# Design notebook: a minibinder against a bacterial dihydroxyacetone phosphatase

The target is dihydroxyacetone phosphatase from bacteria; the chain used here may be one domain of it. The binder is a 67-residue minibinder. Complexes and binding outcomes alike are computed from models, not measured.

Target sequence: MDLLRSKKGFICDMDGVIYHGERLLPGVKEFVEWLYAENKKFLFLTNASGKTPKELQVKLARMGLDVDESHFYTSALATANFIRTQAPGSSAYIIGAPGLFNALYEAGIMTNGVDPEYVVVGETNNYNYESILKAVHLVQNGAKLIGTNTDMTGPSESGIIPPAAR

Starting binder sequence: RRYAIVPVRDANGNPVTVIDLFDDDDDDDDSRSVILLYDDEESFDPQAAFALANAIKSSDEDYEVYQ

The site on the target centers on strand residues K8 to D13, flanked by strand residues K41 to L43, L45 and T46. Y73, T74 and the helix residues S75, A78, N81 and F82 line one side, and the loop residues D15 to V17 another.

The starting binder meets this site in two ways. Its strand 3 (S33 to Y38) lies along the target's K8 to D13 strand, with backbone hydrogen bonds from V34, L36 and Y38. Its helix 1 sets P46 and F50 against nonpolar and aromatic target residues, while K57 forms a salt bridge with target D13. Between them, binder D39 pairs with target K7, and F44 covers G9, I11 and the K41 to L43 stretch. Each design below changes the baseline, meaning the best design so far.

## 1. V34A + A49G + A51E + I56V

Logged V34A + A49G + A51E + I56V. Predicted affinity for the target: improved. This becomes the baseline. A34 keeps V34's backbone hydrogen bonds to target D13, which need no particular side chain. G49 touches I11 more lightly than A49 did, and positions 51 and 56 have no steady target contact. Nearby, the unchanged Q47 gains a hydrogen bond to Y73, which may contribute. The four changes came together, so none earns the credit alone.

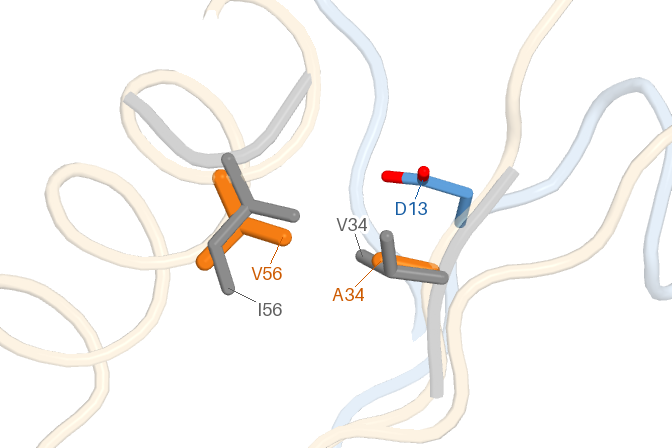
V34A and I56V in close-up, with the old side chains gray, the new ones orange and target residue D13 blue. Dashes in these pictures mark polar contacts in a single prediction; some don't hold up in repeat predictions, and the text doesn't count them.

## 2. D10E + R32G + L36M

When introduced into this binder, D10E + R32G + L36M is predicted to impair binding to the target badly. The baseline stands. Yet M36 keeps both the backbone pairing and the side-chain contact with target I11, position 32 still brushes D13, and D10 never had a steady contact. The contacts don't explain so large a loss.

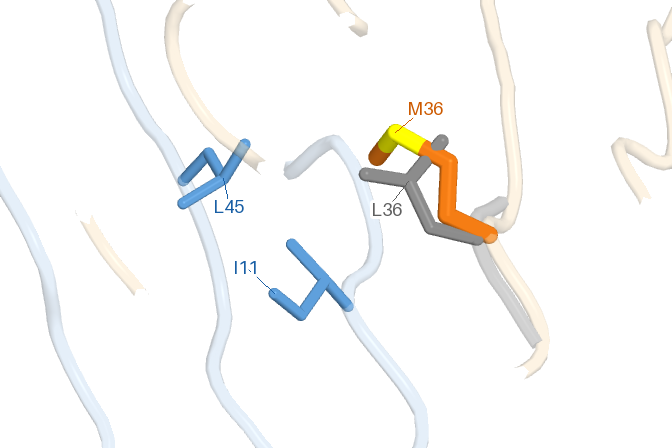
L36M in close-up, with target residues I11 and L45.

## 3. I5S + D23S + E41K + E51A

Evaluated I5S + D23S + E41K + E51A. This binder is predicted to bind far more weakly than the running best, so the baseline stays. The model no longer places it reliably on the target. E41 rests against target K41, and the change sets a lysine facing a lysine; like charges repel, a plausible part of the problem. I5 makes only a slight contact with L3, and D23 and E51 make no steady one.

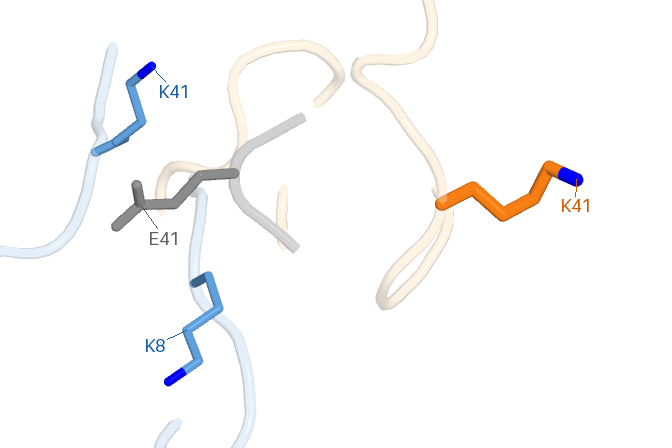
E41K laid onto the earlier design's pose, with target residues K8 and K41.

## 4. N14H + S31D + L37K

The N14H + S31D + L37K variant's affinity probably rises above the running best, and it becomes the baseline. L37 lies against target L3, L4, K7 and F10; K37 keeps all of these but L3. Lysine's long carbon chain can still cover nonpolar neighbors, which may be why the swap is tolerated. Positions 14 and 31 have no steady target contact, and the contacts don't show where the gain comes from.

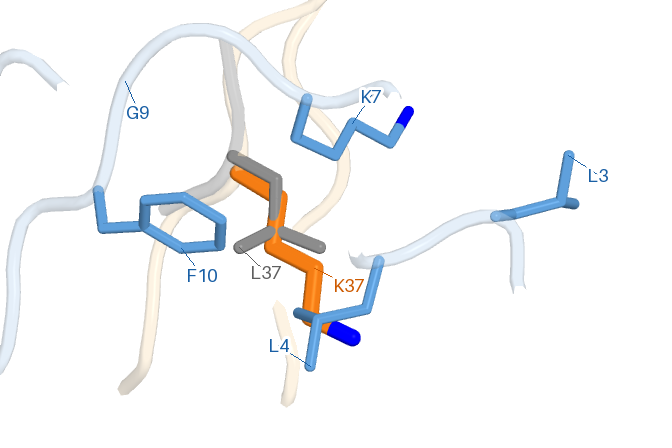
L37K in close-up, with target residues L3, L4, K7, G9 and F10.

## 5. D39T + D45E + F50S + N54F

Logged D39T + D45E + F50S + N54F. Predicted affinity for the target: much worsened. The baseline is kept, and the modeled pose is no longer dependable. F50 fills a patch made by L45, Y73, S75 and A78, D39 forms a salt bridge with K7, and N54 hydrogen-bonds to N47. Serine is far smaller than phenylalanine and more polar, so the patch probably loses cover, though the other changes may matter as much.

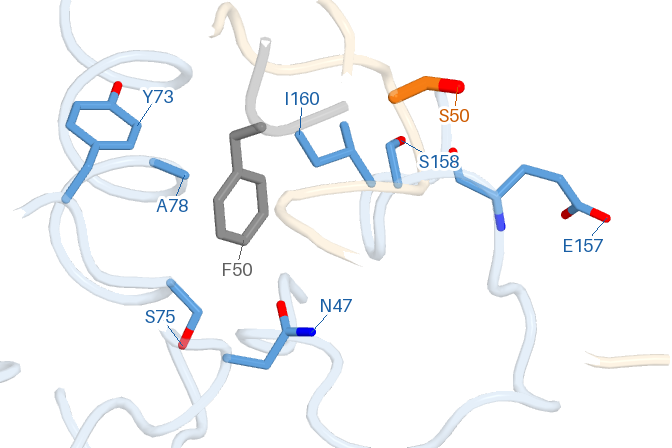
F50S laid onto the earlier design's pose, with target residues N47, Y73, S75, A78, E157, S158 and I160.

## 6. D23S + Q67N

When introduced into this binder, D23S + Q67N is predicted to impair binding to the target severely. The baseline is unchanged. Neither position has a steady target contact before or after, yet the modeled pose shifts. The contacts offer no reason for it.

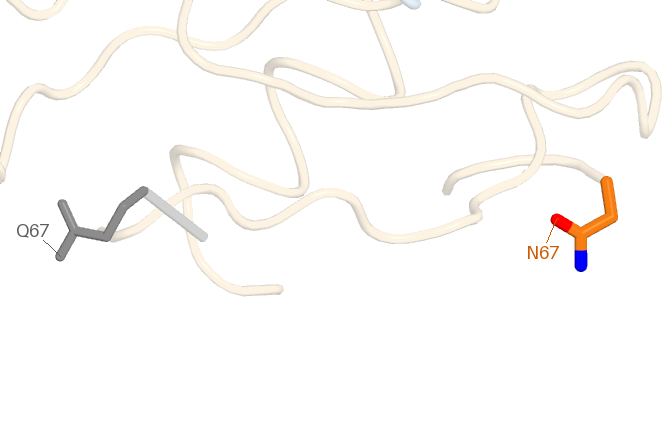
Q67N, with the old binder laid onto the new pose and no target residue close enough to be drawn.

## 7. D30E + D45E + P46N

Evaluated D30E + D45E + P46N. This binder is expected to bind much more weakly than the running best, and it is set aside. The model loses a trustworthy placement. P46, at the start of helix 1, sits against target L43 and Y73. Asparagine lacks proline's rigid ring, which may be what this spot uses. D45 has only a faint contact with I11, and D30 has none that lasts.

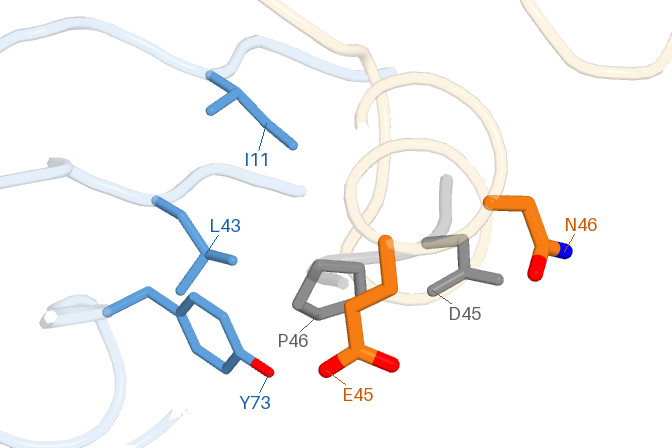
P46N and D45E laid onto the earlier design's pose, with target residues I11, L43 and Y73.

## 8. R32N + I35L

The R32N + I35L variant's affinity probably sinks far below the running best. The baseline holds. I35 presses on target V17, while R32 grazes acidic D13; neither contact can be read with confidence in the variant. Leucine is as greasy as isoleucine but branches differently, so fit may matter here. Asparagine also gives up arginine's positive charge near D13. The pair cannot be separated.

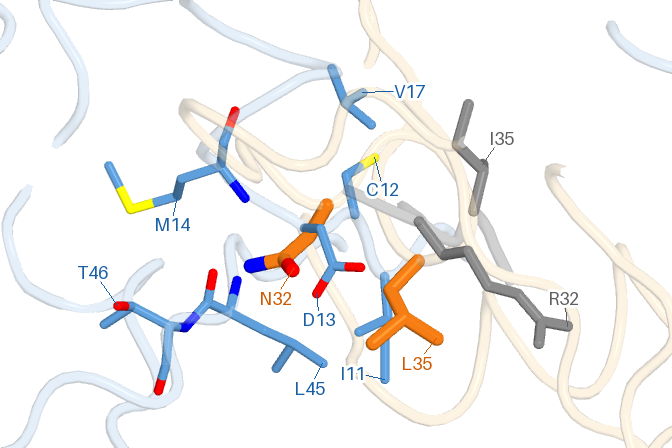
I35L and R32N laid onto the earlier design's pose, with target residues I11, C12, D13, M14, V17, L45 and T46.

## 9. D20L + D62S

Logged D20L + D62S. Predicted affinity for the target: improved. This pair is carried forward as the new baseline. D20 in strand 2 and D62 in a loop have no steady target contact, and neither do their replacements. Both changes remove a negative charge, but the contacts don't say why that would help.

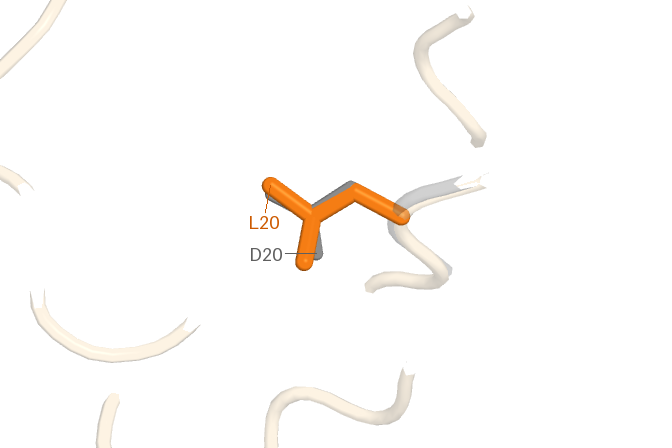
D20L in close-up, with no target residue close enough to be drawn.

## 10. L21K + D39P + F44G

When introduced into this binder, L21K + D39P + F44G is predicted to impair binding to the target drastically, so the baseline remains. No reliable pose survives. F44 covers G9, I11, K41 and F42, and glycine has no side chain to replace that cover. D39P also removes the charge that pairs with K7, and L21 has only slight contact with G16 and V17. The loss of the ring is a likely contributor, not a proven one.

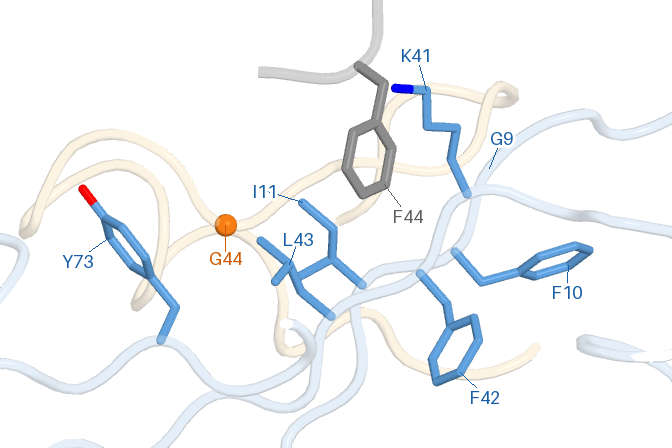
F44G laid onto the earlier design's pose, with target residues G9, F10, I11, K41, F42, L43 and Y73.

## 11. I35T + E41K + E51K

Evaluated I35T + E41K + E51K. This binder is predicted to bind far more weakly than the running best and is not kept. Its placement on the target is no longer credible in the model. Threonine is smaller and more polar than the isoleucine that meets V17, and K41 again faces the target's own K41. Either could contribute; E51 has no steady contact to lose.

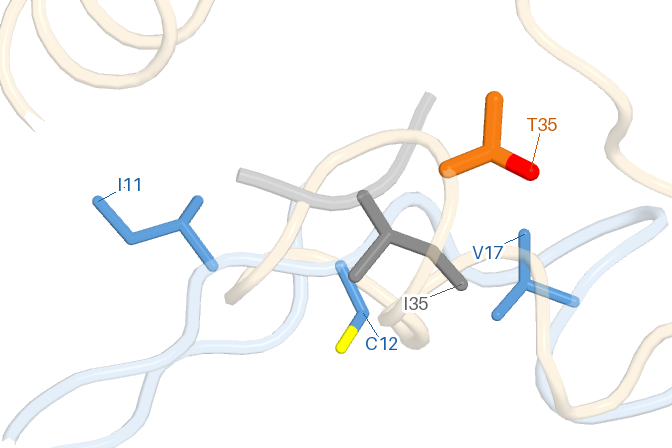
I35T laid onto the earlier design's pose, with target residues I11, C12 and V17.

## 12. D40L + E41D + F50Y

The D40L + E41D + F50Y variant's affinity probably sinks well below the running best, and the baseline stays. Here too the modeled interface becomes unreliable. Tyrosine keeps F50's aromatic ring but adds a hydroxyl where the side chain meets L45, Y73, S75 and A78, and that polar group may be unwelcome. E41D keeps the negative charge on a shorter side chain, and D40 only skims K8.

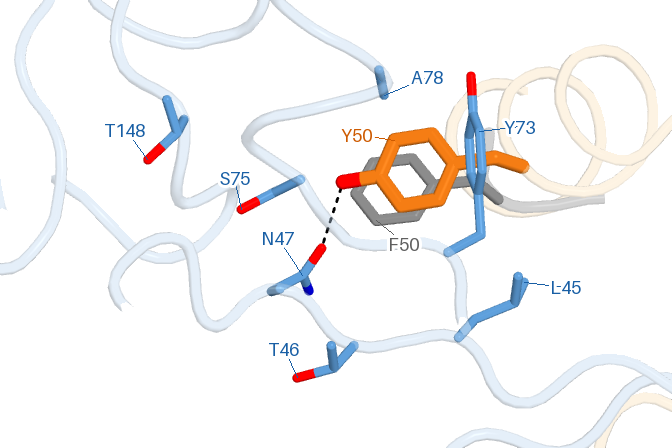
F50Y in close-up, with target residues L45, T46, N47, Y73, S75, A78 and T148.

## 13. A34V + K37L + Q47P + D60S

Logged A34V + K37L + Q47P + D60S. Predicted affinity for the target: worsened, plainly but less than in the heaviest losses. The baseline is retained. V34 keeps the backbone bonds to D13, and L37 regains L3. Q47, however, hydrogen-bonds to Y73 and to the backbone of A78, and P47 only lightly meets Y73 and N81. Proline's side chain cannot form such bonds, a likely contributor. D60 has no steady target contact.

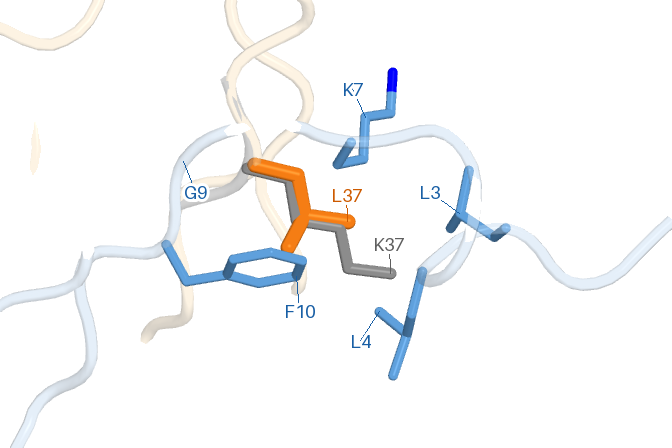
K37L in close-up, with target residues L3, L4, K7, G9 and F10.

## 14. Q47S + N54S + K57Q

When introduced into this binder, Q47S + N54S + K57Q is predicted to impair binding to the target heavily. The baseline holds. The three changes strike polar contacts along helix 1: Q47 with Y73 and A78, N54 with N47, and K57 with D13. Glutamine is neutral, so the K57 salt bridge cannot form, and the model gives no trustworthy pose. Which change costs most is unknown.

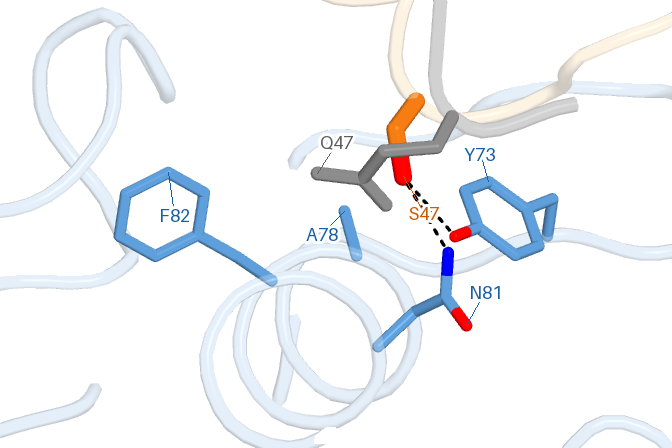
Q47S in close-up, with target residues Y73, A78, N81 and F82.

## 15. R1E + A34M + D40E + P46V

Evaluated R1E + A34M + D40E + P46V. This binder is predicted to bind much more weakly than the running best, leaving the baseline in place. The pose can't be trusted. R1 hydrogen-bonds to the backbone of G16, and P46 meets L43 and Y73. Valine is nonpolar like proline but lacks its rigid ring, which may matter. R1E also reverses a charge, and A34M enlarges a small side chain, so the cause stays open.

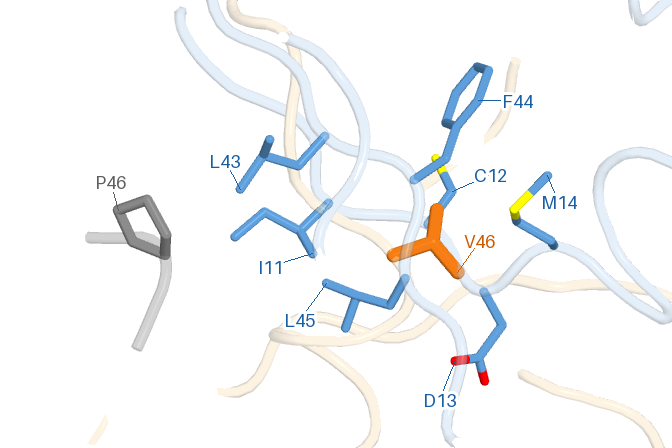
P46V laid onto the earlier design's pose, with target residues I11, C12, D13, M14, L43, F44 and L45.

## 16. F44N + E51Q

The F44N + E51Q variant's affinity probably sinks far below the running best; the baseline is unchanged. Its modeled placement breaks down. F44 spreads over G9, I11, K41 and F42, whereas E51 has no steady contact. Asparagine is smaller, polar and not aromatic, so it probably covers this surface poorly.

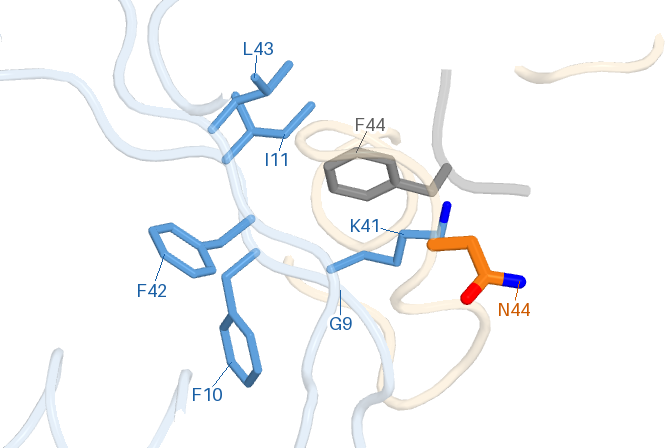
F44N laid onto the earlier design's pose, with target residues G9, F10, I11, K41, F42 and L43.

## 17. S33K + D39Y

Logged S33K + D39Y. Predicted affinity for the target: sharply worsened. The baseline stays. S33 hydrogen-bonds to the backbone of D15, and D39 forms its salt bridge with K7. Tyrosine has no negative charge to offer K7, a likely cost, but S33K may hurt too, and the model gives no dependable view of the new contacts.

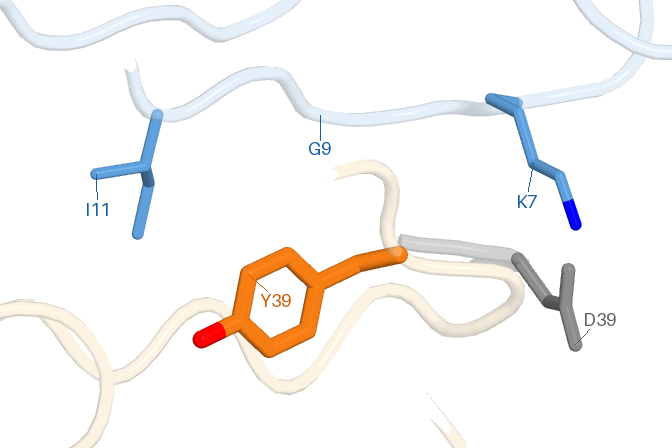
D39Y in close-up, with target residues K7, G9 and I11.

## 18. E41R + P46S

When introduced into this binder, E41R + P46S is predicted to impair binding to the target strongly, and it is dropped. The pose is again uncertain. R41 points a positive charge at target K41, where E41 offered a negative one, and repulsion is a reasonable suspect. Serine also replaces the proline that lies on L43 and Y73.

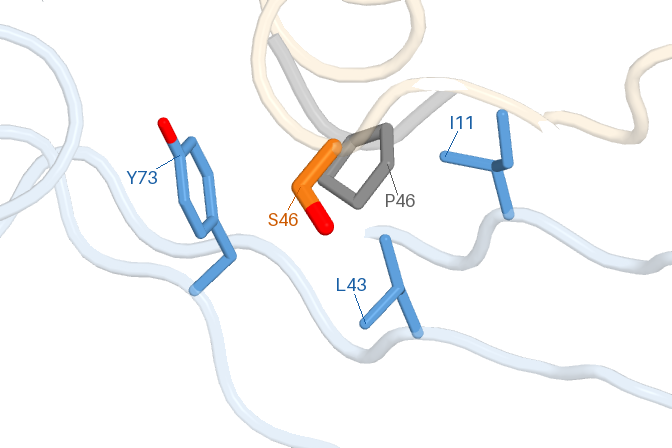
P46S in close-up, with target residues I11, L43 and Y73.

## 19. D39E + E51S + N54W + K57L

Evaluated D39E + E51S + N54W + K57L. This binder is predicted to bind far more weakly than the running best, so the baseline is kept. No pose holds up in the model. Leucine has no charge with which to pair with D13, a probable cost. Tryptophan replaces the N54 that hydrogen-bonds to N47, and E39 keeps its charge on a longer side chain. Their separate effects are unknown.

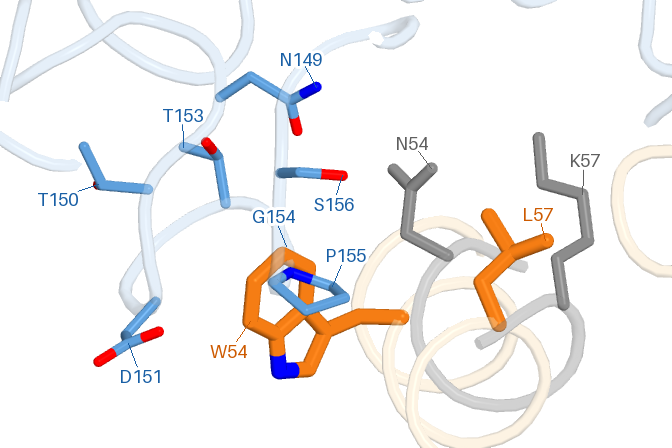
N54W and K57L laid onto the earlier design's pose, with target residues N149, T150, D151, T153, G154, P155 and S156.

## The best design

The overall best is the D20L + D62S design, which also carries the changes from designs 1 and 4. It is predicted to bind far better than the starting binder.

Final binder sequence: RRYAIVPVRDANGHPVTVILLFDDDDDDDDDRSAILKYDDEESFDPQAGFELANAVKSSDESYEVYQ

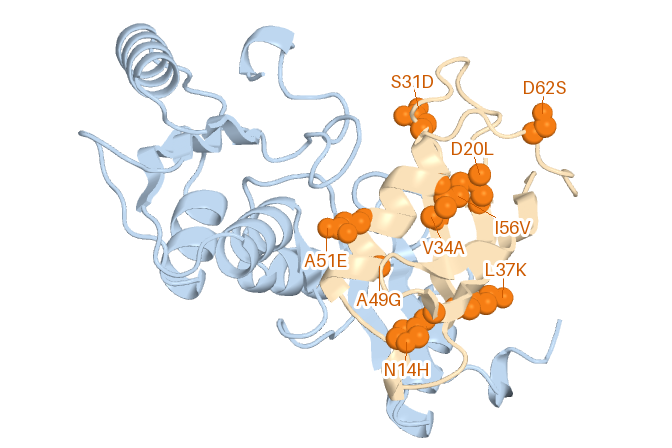
The whole final complex, with the target pale blue, the binder pale orange and the side chains that differ from the start as orange spheres.

## What this target wants from a binder

The predictions favor a binder strand along the target's K8 to D13 strand, held by backbone bonds from positions 34, 36 and 38. Alanine serves at 34, and lysine at 37 keeps most of leucine's contacts. Isoleucine at 35 looks worth keeping against V17, since sets with leucine or threonine there fared far worse.

Around that strand, the predictions favor aromatic cover: phenylalanine at 44 over G9, I11, K41 and F42, and at 50 over L45, Y73, S75 and A78. Even tyrosine at 50 appeared in a failing set. Proline at 46 also looks worth keeping, as asparagine, valine and serine all came with large losses.

Charge and polarity matter at the edges. The favored pattern is aspartate at 39 for K7, glutamate at 41 beside K41, lysine at 57 for D13, and glutamine at 47 and asparagine at 54 for hydrogen bonds. Matching charge alone may not suffice: D39E and E41D both sat in failing sets. Avoid positive charge at 41, and be wary of losing it at 57.

These lessons keep their doubt, because every design changed several positions at once. Positions away from the target deserve care as well: D20L + D62S was predicted to help and D23S + Q67N to do great harm, and direct contacts explain neither.